Biochemist: The target is an Spx/MgsR family RNA polymerase-binding regulatory protein from Cyclobacteriaceae.

Its sequence is: MKKLSVFGIKNCNTMKKTFDFLNENNIPYQFIDYKKQAPDVALLEKFLEKVSLESLINKKGTTYKKLNEEDKQKMESENSALNMLSSNSSMIKRPIIEFPNGDLVLGFEPEKILSKVV

The starting antibody Fv, numbered sequentially along each chain, is: VH: QVQLKQSGPGLVQPSQSLSITCTVSGFSLTDQDIHWVRQSPGKGLEWLGVIEYDDEKHYNTPFTSRLSINKDNSKSQVFFKMNSLQSNDTAIYYCARSQEVGQFAFAYWGQGTLVTVSA VL: DILLTQSPVILSVSPGERVSFSCRASQSVGKKLHWYQQRTNGSPRLLIKYANQLVDGIPSRFSGSGSGTDFTLSINSVESEDIADYYCQQSDDFPLTFGAGTKLELK

This is the structural model for those sequences.
Amino acid sequence: MKKLSVFGIKNCNTMKKTFDFLNENNIPYQFIDYKKQAPDVALLEKFLEKVSLESLINKKGTTYKKLNEEDKQKMESENSALNMLSSNSSMIKRPIIEFPNGDLVLGFEPEKILSKVV
Amino acid sequence: QVQLKQSGPGLVQPSQSLSITCTVSGFSLTDQDIHWVRQSPGKGLEWLGVIEYDDEKHYNTPFTSRLSINKDNSKSQVFFKMNSLQSNDTAIYYCARSQEVGQFAFAYWGQGTLVTVSA
Amino acid sequence: DILLTQSPVILSVSPGERVSFSCRASQSVGKKLHWYQQRTNGSPRLLIKYANQLVDGIPSRFSGSGSGTDFTLSINSVESEDIADYYCQQSDDFPLTFGAGTKLELK
Repeated sequence: MKKLSVFGIKNCNTMKKTFDFLNENNIPYQFIDYKKQAPDVALLEKFLEKVSLESLINKKGTTYKKLNEEDKQKMESENSALNMLSSNSSMIKRPIIEFPNGDLVLGFEPEKILSKVV
Repeated sequence: QVQLKQSGPGLVQPSQSLSITCTVSGFSLTDQDIHWVRQSPGKGLEWLGVIEYDDEKHYNTPFTSRLSINKDNSKSQVFFKMNSLQSNDTAIYYCARSQEVGQFAFAYWGQGTLVTVSA
Repeated sequence: DILLTQSPVILSVSPGERVSFSCRASQSVGKKLHWYQQRTNGSPRLLIKYANQLVDGIPSRFSGSGSGTDFTLSINSVESEDIADYYCQQSDDFPLTFGAGTKLELK
């Protein structure tokens, strides 16, 4: 089985659940830490071929919540949002799981993950 | 090829310090965590602690006051230091690594370093 | 700390026999239970991870089963190179802990 790419930030409960699930189900992966290697605009554009901009944004963290109204407006359009996300990786949804065929699963969704590894 | 090579065996007098270097190859210390485990006649295999790829450290509770794990990513070296050794610290000390971050099954082990604390 | 109890302490078998090693955890660890082989003067060698996943390069005569608190490592036809100590390890909670081991001997 070819490896999944798992993007995120290692020290959160959702990521622990994701790692435990993949490991317990013998699903090989490589971890890509946003803090070490932030997704650039080109990678984010590739993700948007599969998912909506709204689904890609983590609005629950302090970085998003501290945005002024002008910057929150910029997060509503693709071009300006991608530049902000690539510069502020904590605003990117986690985990993002990329399958070898390019399909994505956003967040910890075990049934969706299993359906795509067959 | 992933390899972990440890500095050689040691004879330590009571209350002195132990230092072991684990030199890694075939991967970067910025990509993987390095764990330390010892094996003694009295307690068998014991997990001692970990230094993570991003320099975060976690120690098993009985060792927090006397254990220090550090690394130099550019030299591919992990440094294990334990102070105030006593006779029950006589053991074989290992550095070890899992296959991937987020796993805690140790797929790669150093050759071990026998440490003897004189009576 | 999660205690792992291995039984028996010593297994004595003839070549070609099936053998099973037991590991019991003091609380459920799910499938986060791993098995190691250690030959005389050797480092531990990972055989089985996450209860039942055979590690690449390990002979197919090794297998693992169980979940929760009761786990079994099996060798379906023991060979002379399998003479070693066998350990279980849990990774459900820190600190990571190991069993005391089972020694495999040939008759």

Structural biologist: Every structure and binding outcome here is computed, not measured.

Biochemist: Take arginine in place of heavy Thr30, with tyrosine in place of light Lys32. Gain, loss or neutral?

Structural biologist: A large predicted loss, with no reliable pose. In the baseline, our best design so far, Thr30 hydrogen-bonds through its backbone to target Lys36, and Lys32 forms a salt bridge with target Asp20. Tyrosine cannot supply that charge, and arginine may repel Lys36, so either could be responsible.

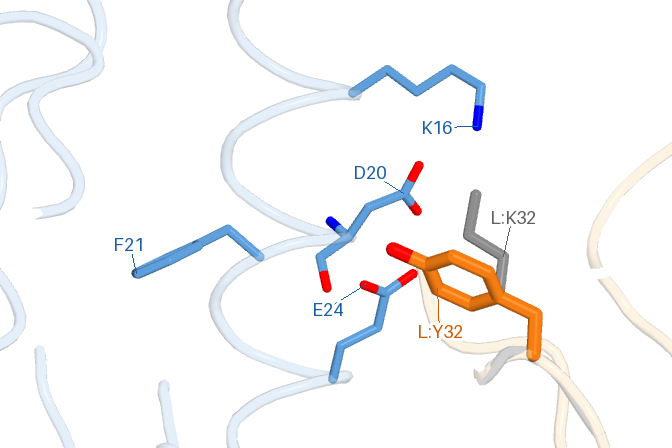
Tyrosine in place of light Lys32, overlaid on the baseline pose near target Lys16, Asp20 and Glu24, with the old side chain gray, the new orange and the target blue. Only one of the repeated predictions is pictured each time, with dashes for its possible hydrogen bonds; only those that persist from model to model count as bonds in the text.

Biochemist: What do histidine in place of heavy Tyr53 and isoleucine in place of light Tyr50 do to affinity?

Structural biologist: They lower predicted affinity sharply, leaving the pose uncertain. Heavy Tyr53 lies against target Lys10 and Asp33, hydrogen-bonding to the latter, while light Tyr50 covers the target helix at Asn23 and Glu24. The smaller replacements may not span those surfaces.

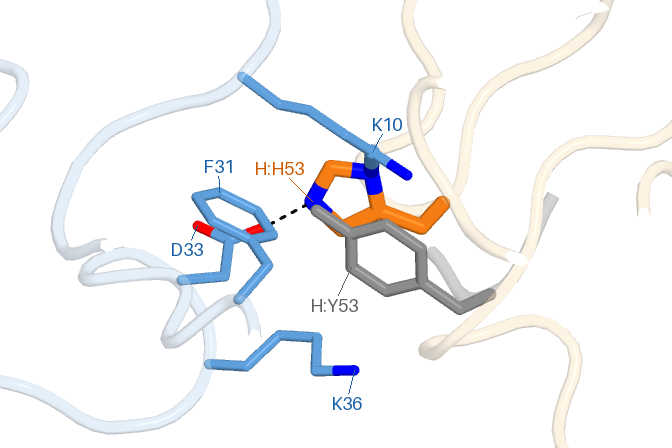
Histidine in place of heavy Tyr53, with target Lys10, Phe31, Asp33 and Lys36.

Biochemist: With glutamine in place of heavy Glu100 and asparagine in place of light Gln53, should binding hold, rise or fall?

Structural biologist: It is expected to rise, making this the baseline. Heavy 100 stays against target Tyr29, but its hydrogen bond moves from the backbone of Phe31 to that of Tyr29, which heavy Val101 releases. An amide can donate as well as accept, which may suit this strand. Light Asn53 still touches target Asn26 but loses glutamine's bonds to the Asn23 and Glu24 backbone, while light Lys31 gains a backbone bond to Glu24.

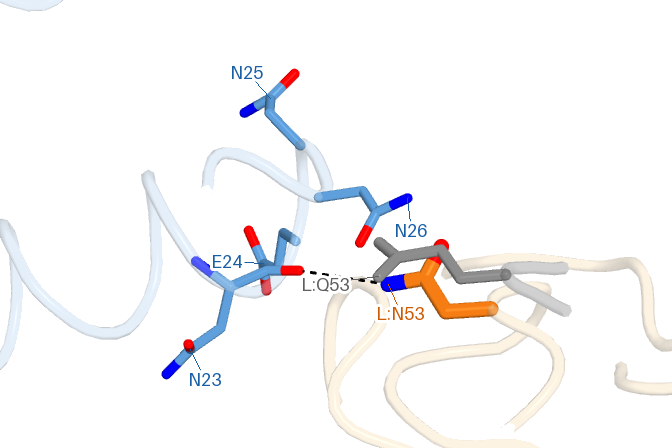
Asparagine in place of light Gln53, with target Asn23 through Asn26.

Biochemist: Is phenylalanine in place of heavy Tyr53, with glycine in place of light Tyr50, bad news?

Structural biologist: Yes, very bad in the prediction, and no dependable pose emerges. Phenylalanine lacks the hydroxyl for bonding to target Asp33. Glycine removes the whole side chain that covers target Asn23 and Glu24 and, in this baseline, hydrogen-bonds to Asn23.

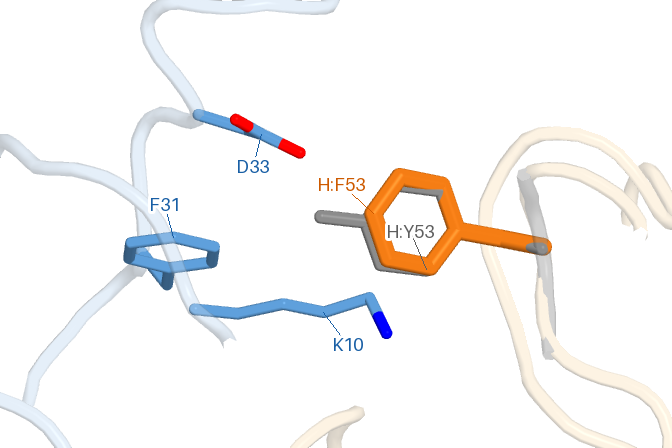
Phenylalanine in place of heavy Tyr53, overlaid on the baseline pose near target Lys10, Phe31 and Asp33.

Biochemist: How would you label asparagine in place of heavy Gln100 plus aspartate in place of heavy Val101?

Structural biologist: A large computed loss, without a trustworthy pose. Asparagine may be too short to reach the target's Tyr29 backbone, and aspartate puts a charge where valine makes nonpolar contact with target Phe31.

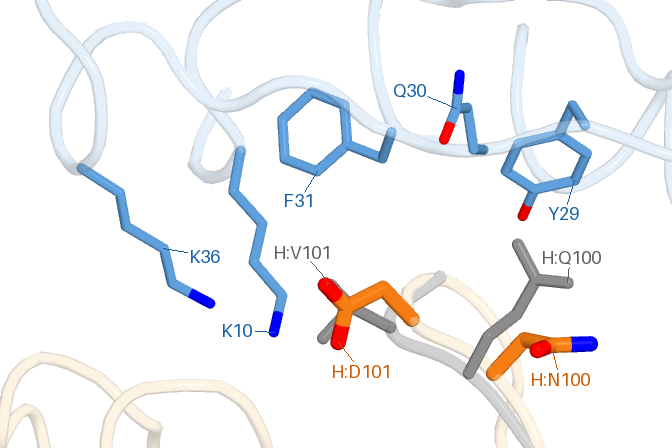
Asparagine in place of heavy Gln100 and aspartate in place of heavy Val101, with target Lys10, Tyr29, Phe31 and Lys36.

Biochemist: Tell me what aspartate in place of heavy Glu56 and glutamine in place of light Asn53 do to affinity.

Structural biologist: They raise predicted affinity, and both enter the baseline. Asp56 keeps the hydrogen bond to target Asn11 and adds a salt bridge to Lys10, which heavy Asp54 now also rests against. The restored light Gln53 again reaches the backbone of target Asn23 and Glu24. Either mutation could contribute.

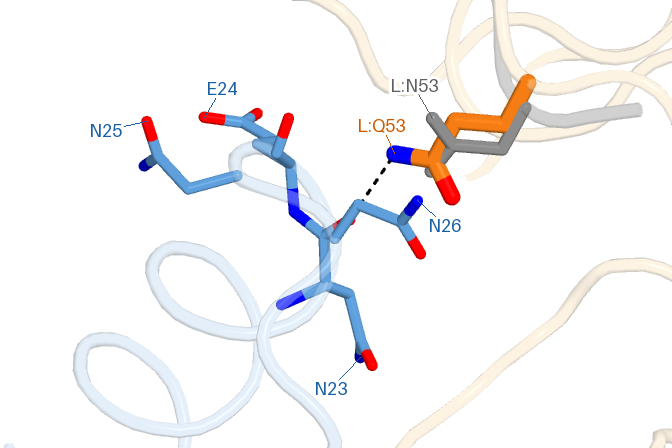
Glutamine in place of light Asn53, with target Asn23 through Asn26.

Biochemist: Would glutamate in place of heavy Asp54, with asparagine in place of light Tyr50, keep, gain or lose binding?

Structural biologist: It is likely to lose a great deal, and the model cannot place the antibody reliably. Glutamate retains the charge that pairs with target Lys10, though its length could crowd the nearby acidic target Asp33. Asparagine gives up the ring over target Asn23 and Glu24.

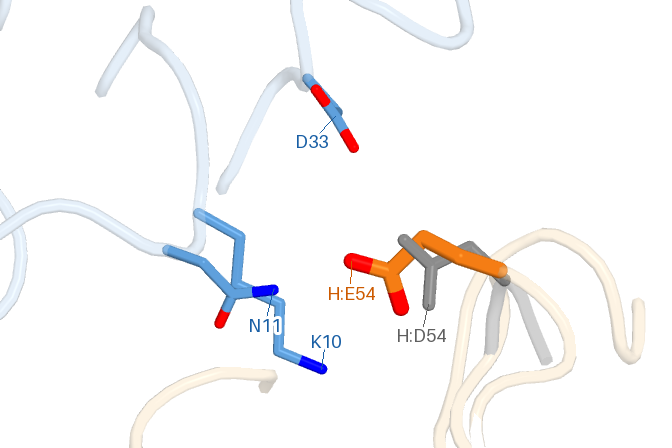
Glutamate in place of heavy Asp54, with target Lys10, Asn11 and Asp33.

Biochemist: Should leucine in place of heavy Gln100 and serine in place of light Asn52 worry us?

Structural biologist: Yes, predicted binding falls steeply. Leucine still touches target Tyr29 but cannot hydrogen-bond to its backbone, and light Lys31 and Lys32 lose contacts with target Glu24. Light 52 has no lasting target contact either way, so I suspect the missing amide at heavy 100.

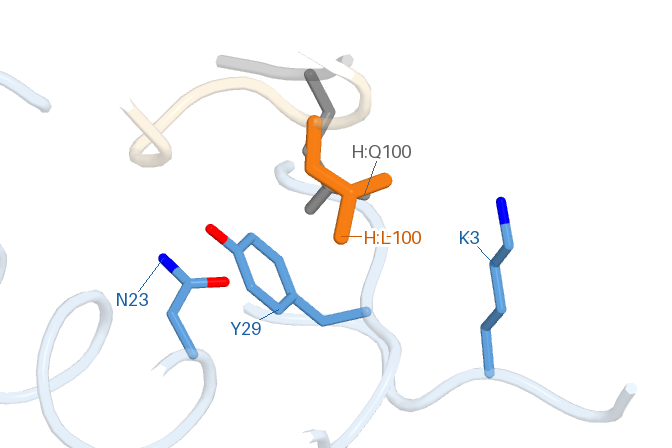
Leucine in place of heavy Gln100, with target Lys3, Asn23 and Tyr29.

Biochemist: Aspartate in place of heavy Gly102, leucine in place of light Tyr50: gain, loss or neutral?

Structural biologist: A large modelled loss, with the pose unresolved. Gly102 bonds through its backbone to target Asn23, and aspartate would bring charge toward target Phe19. Leucine, though hydrophobic, lacks tyrosine's flat face for the target helix.

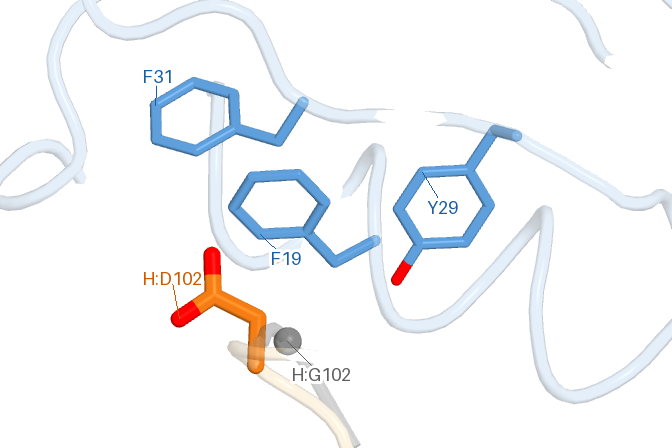
Aspartate in place of heavy Gly102, overlaid on the baseline pose near target Phe19, Tyr29 and Phe31.

Biochemist: How does affinity respond to methionine in place of heavy Tyr53 and histidine in place of light Tyr50?

Structural biologist: Predicted affinity drops sharply, and no convincing pose remains. Methionine cannot reproduce the hydroxyl bond to target Asp33 and may fit poorly between Lys10 and Lys36. Histidine offers target Asn23 and Glu24 a ring, but a smaller one.

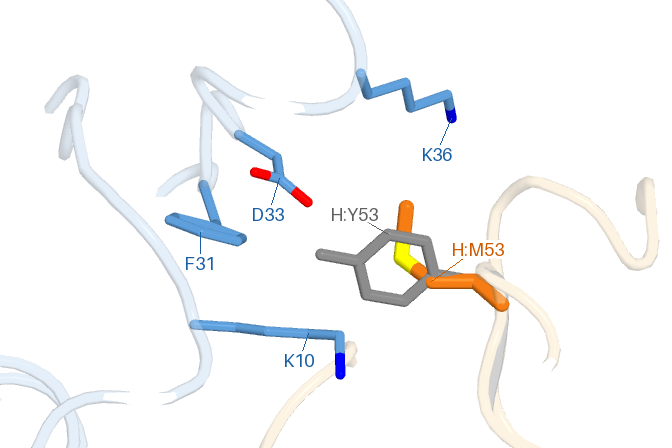
Methionine in place of heavy Tyr53, overlaid on the baseline pose near target Lys10, Phe31, Asp33 and Lys36.

Biochemist: What is expected of glutamine in place of heavy Asp54 with serine in place of light Gly30?

Structural biologist: Binding is likely to stay about the same, so the baseline stands. Heavy 54 and 56 lose their salt bridges to target Lys10, but the heavy chain's own Asp33 forms one. Serine gains a hydrogen bond to target Glu24 as light Lys31 loses its own. These exchanges seem to cancel.

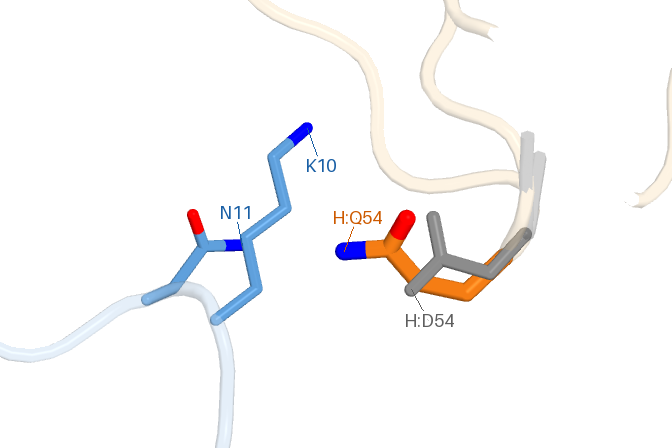
Glutamine in place of heavy Asp54, with target Lys10 and Asn11.

Biochemist: Is isoleucine in place of heavy Val101, with arginine in place of light Lys31, bad news?

Structural biologist: Neither good nor bad, by prediction, and neither mutation is kept. Valine only grazes the target in this baseline, whereas isoleucine meets Phe31 and bonds through its backbone to Tyr29. Arginine repeats lysine's contacts with target Glu24. The closer fit brings no evident benefit.

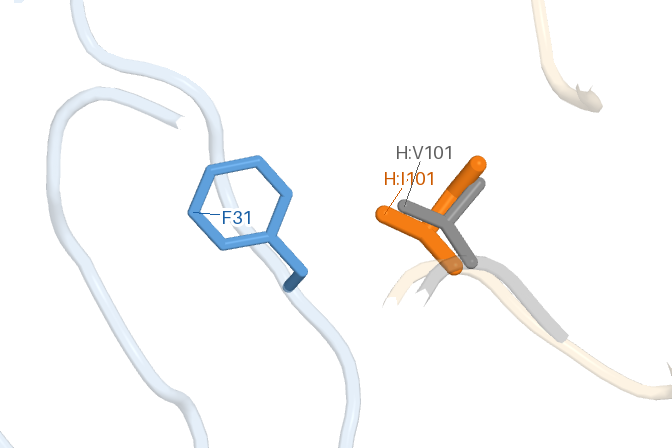
Isoleucine in place of heavy Val101, with target Phe31.

Biochemist: Label glutamine in place of heavy Gly102 together with alanine in place of heavy Gln103.

Structural biologist: A predicted gain, and the new baseline. Gln102 keeps the backbone bond to target Asn23 and adds contact with Phe19. Alanine gives up Gln103's hydrogen bond to Asn23, but heavy Gln100 now bonds to that residue and to the target's Ile27 backbone. Heavy Tyr53 also reaches target Phe31, although light Lys31 leaves Glu24. Perhaps one mutation fills space while the other makes room.

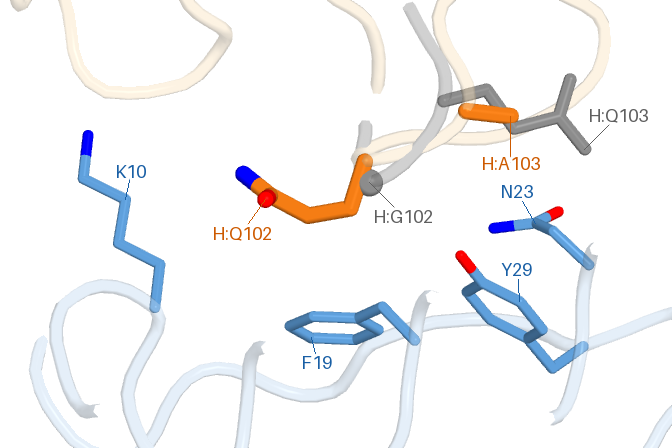
Glutamine in place of heavy Gly102 and alanine in place of heavy Gln103, with target Lys10, Phe19, Asn23 and Tyr29.

Biochemist: What happens to affinity with aspartate in place of heavy Glu52 and methionine in place of light Tyr50?

Structural biologist: Computed affinity falls a long way, and the pose is doubtful. The shorter acid may miss Glu52's salt bridge to target Lys10, while flexible methionine may cover target Asn23 and Glu24 less well than a rigid ring.

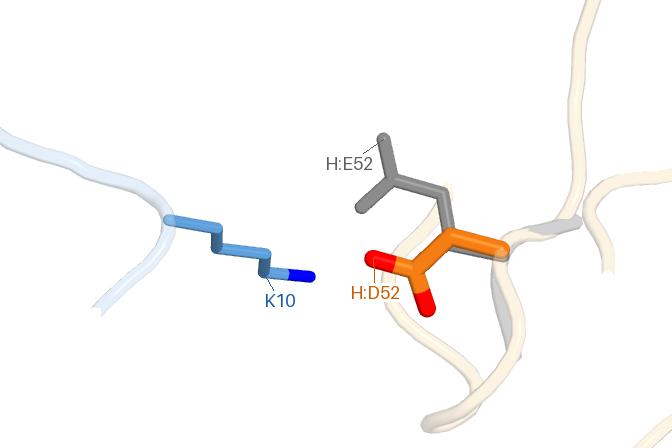
Aspartate in place of heavy Glu52, overlaid on the baseline pose near target Lys10.

Biochemist: Does binding hold, rise or fall with lysine in place of heavy Gln100 and arginine in place of light Tyr50?

Structural biologist: It is expected to fall greatly, with no credible pose. Lysine donates hydrogen bonds but cannot accept them, probably a poor match for glutamine's network with target Asn23, Ile27 and Tyr29. Arginine might pair with target Glu24, but it sacrifices the ring.

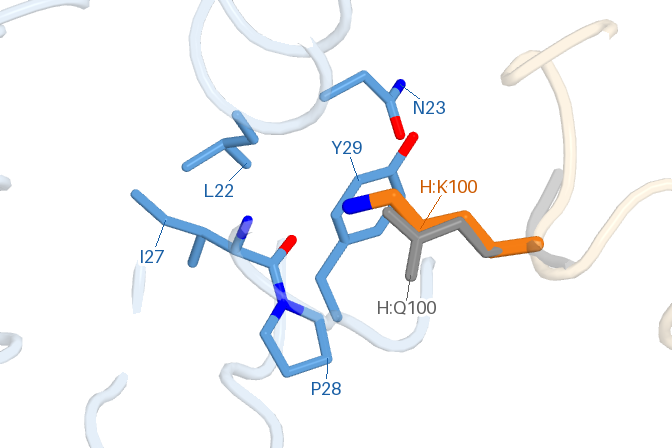
Lysine in place of heavy Gln100, overlaid on the baseline pose near target Asn23, Ile27 and Tyr29.

Biochemist: Is tryptophan in place of heavy Thr30, with glutamine in place of heavy Asp54, unwelcome?

Structural biologist: Yes, predicted binding weakens. Tryptophan makes no stable target contact, and both Thr30's backbone bond and heavy Asp31's salt bridge to target Lys36 disappear. Gln54 abandons target Lys10 for Asp33 and Lys36, while heavy Tyr53 loses its Lys10 contact and Asp33 bond. Gln54 is tolerated alongside light Ser30, so I suspect tryptophan's bulk, though the baselines differ.

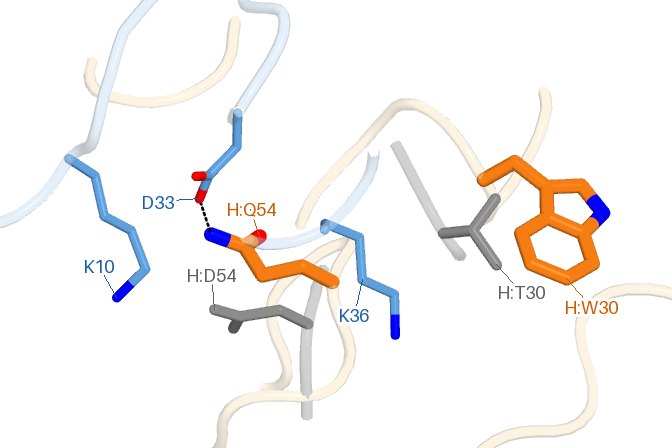
Tryptophan in place of heavy Thr30 and glutamine in place of heavy Asp54, with target Lys10, Asp33 and Lys36.

Biochemist: Which design is best overall?

Structural biologist: The one carrying heavy Asp56, Gln100, Gln102 and Ala103, with the original light chain. It is predicted to bind far better than the start, with a confidently modelled interface.

Its sequence is: VH: QVQLKQSGPGLVQPSQSLSITCTVSGFSLTDQDIHWVRQSPGKGLEWLGVIEYDDDKHYNTPFTSRLSINKDNSKSQVFFKMNSLQSNDTAIYYCARSQQVQAFAFAYWGQGTLVTVSA VL: DILLTQSPVILSVSPGERVSFSCRASQSVGKKLHWYQQRTNGSPRLLIKYANQLVDGIPSRFSGSGSGTDFTLSINSVESEDIADYYCQQSDDFPLTFGAGTKLELK

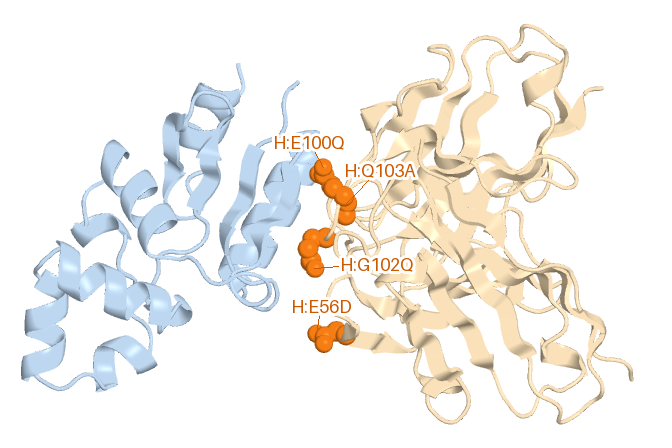
The final complex, with the target pale blue, the binder pale orange and side chains that differ from the start as orange spheres.

Biochemist: So what does this target want from a binder?

Structural biologist: The predictions favor acids at heavy 52, 54 and 56 around target Lys10, with some latitude at 54, and heavy Thr30 and Asp31 beside Lys36. They favor glutamine at heavy 100 for target Asn23 and the Ile27 and Tyr29 backbone, valine or isoleucine at 101 against Phe31, and glutamine at 102 against Phe19, paired with alanine at 103. On the target helix, they favor light Lys32 opposite Asp20, Tyr50 over Asn23 and Glu24, and Gln53 reaching the backbone.

Every design replacing light Tyr50 fares far worse, though always with a second mutation. Heavy Tyr53 looks worth keeping for target Asp33, but it only ever changes alongside Tyr50, so its own importance is uncertain. With the same caution about paired mutations, the predictions argue against bulk at heavy 30, acids at heavy 101 or 102, and shorter, nonpolar or positive side chains at heavy 100.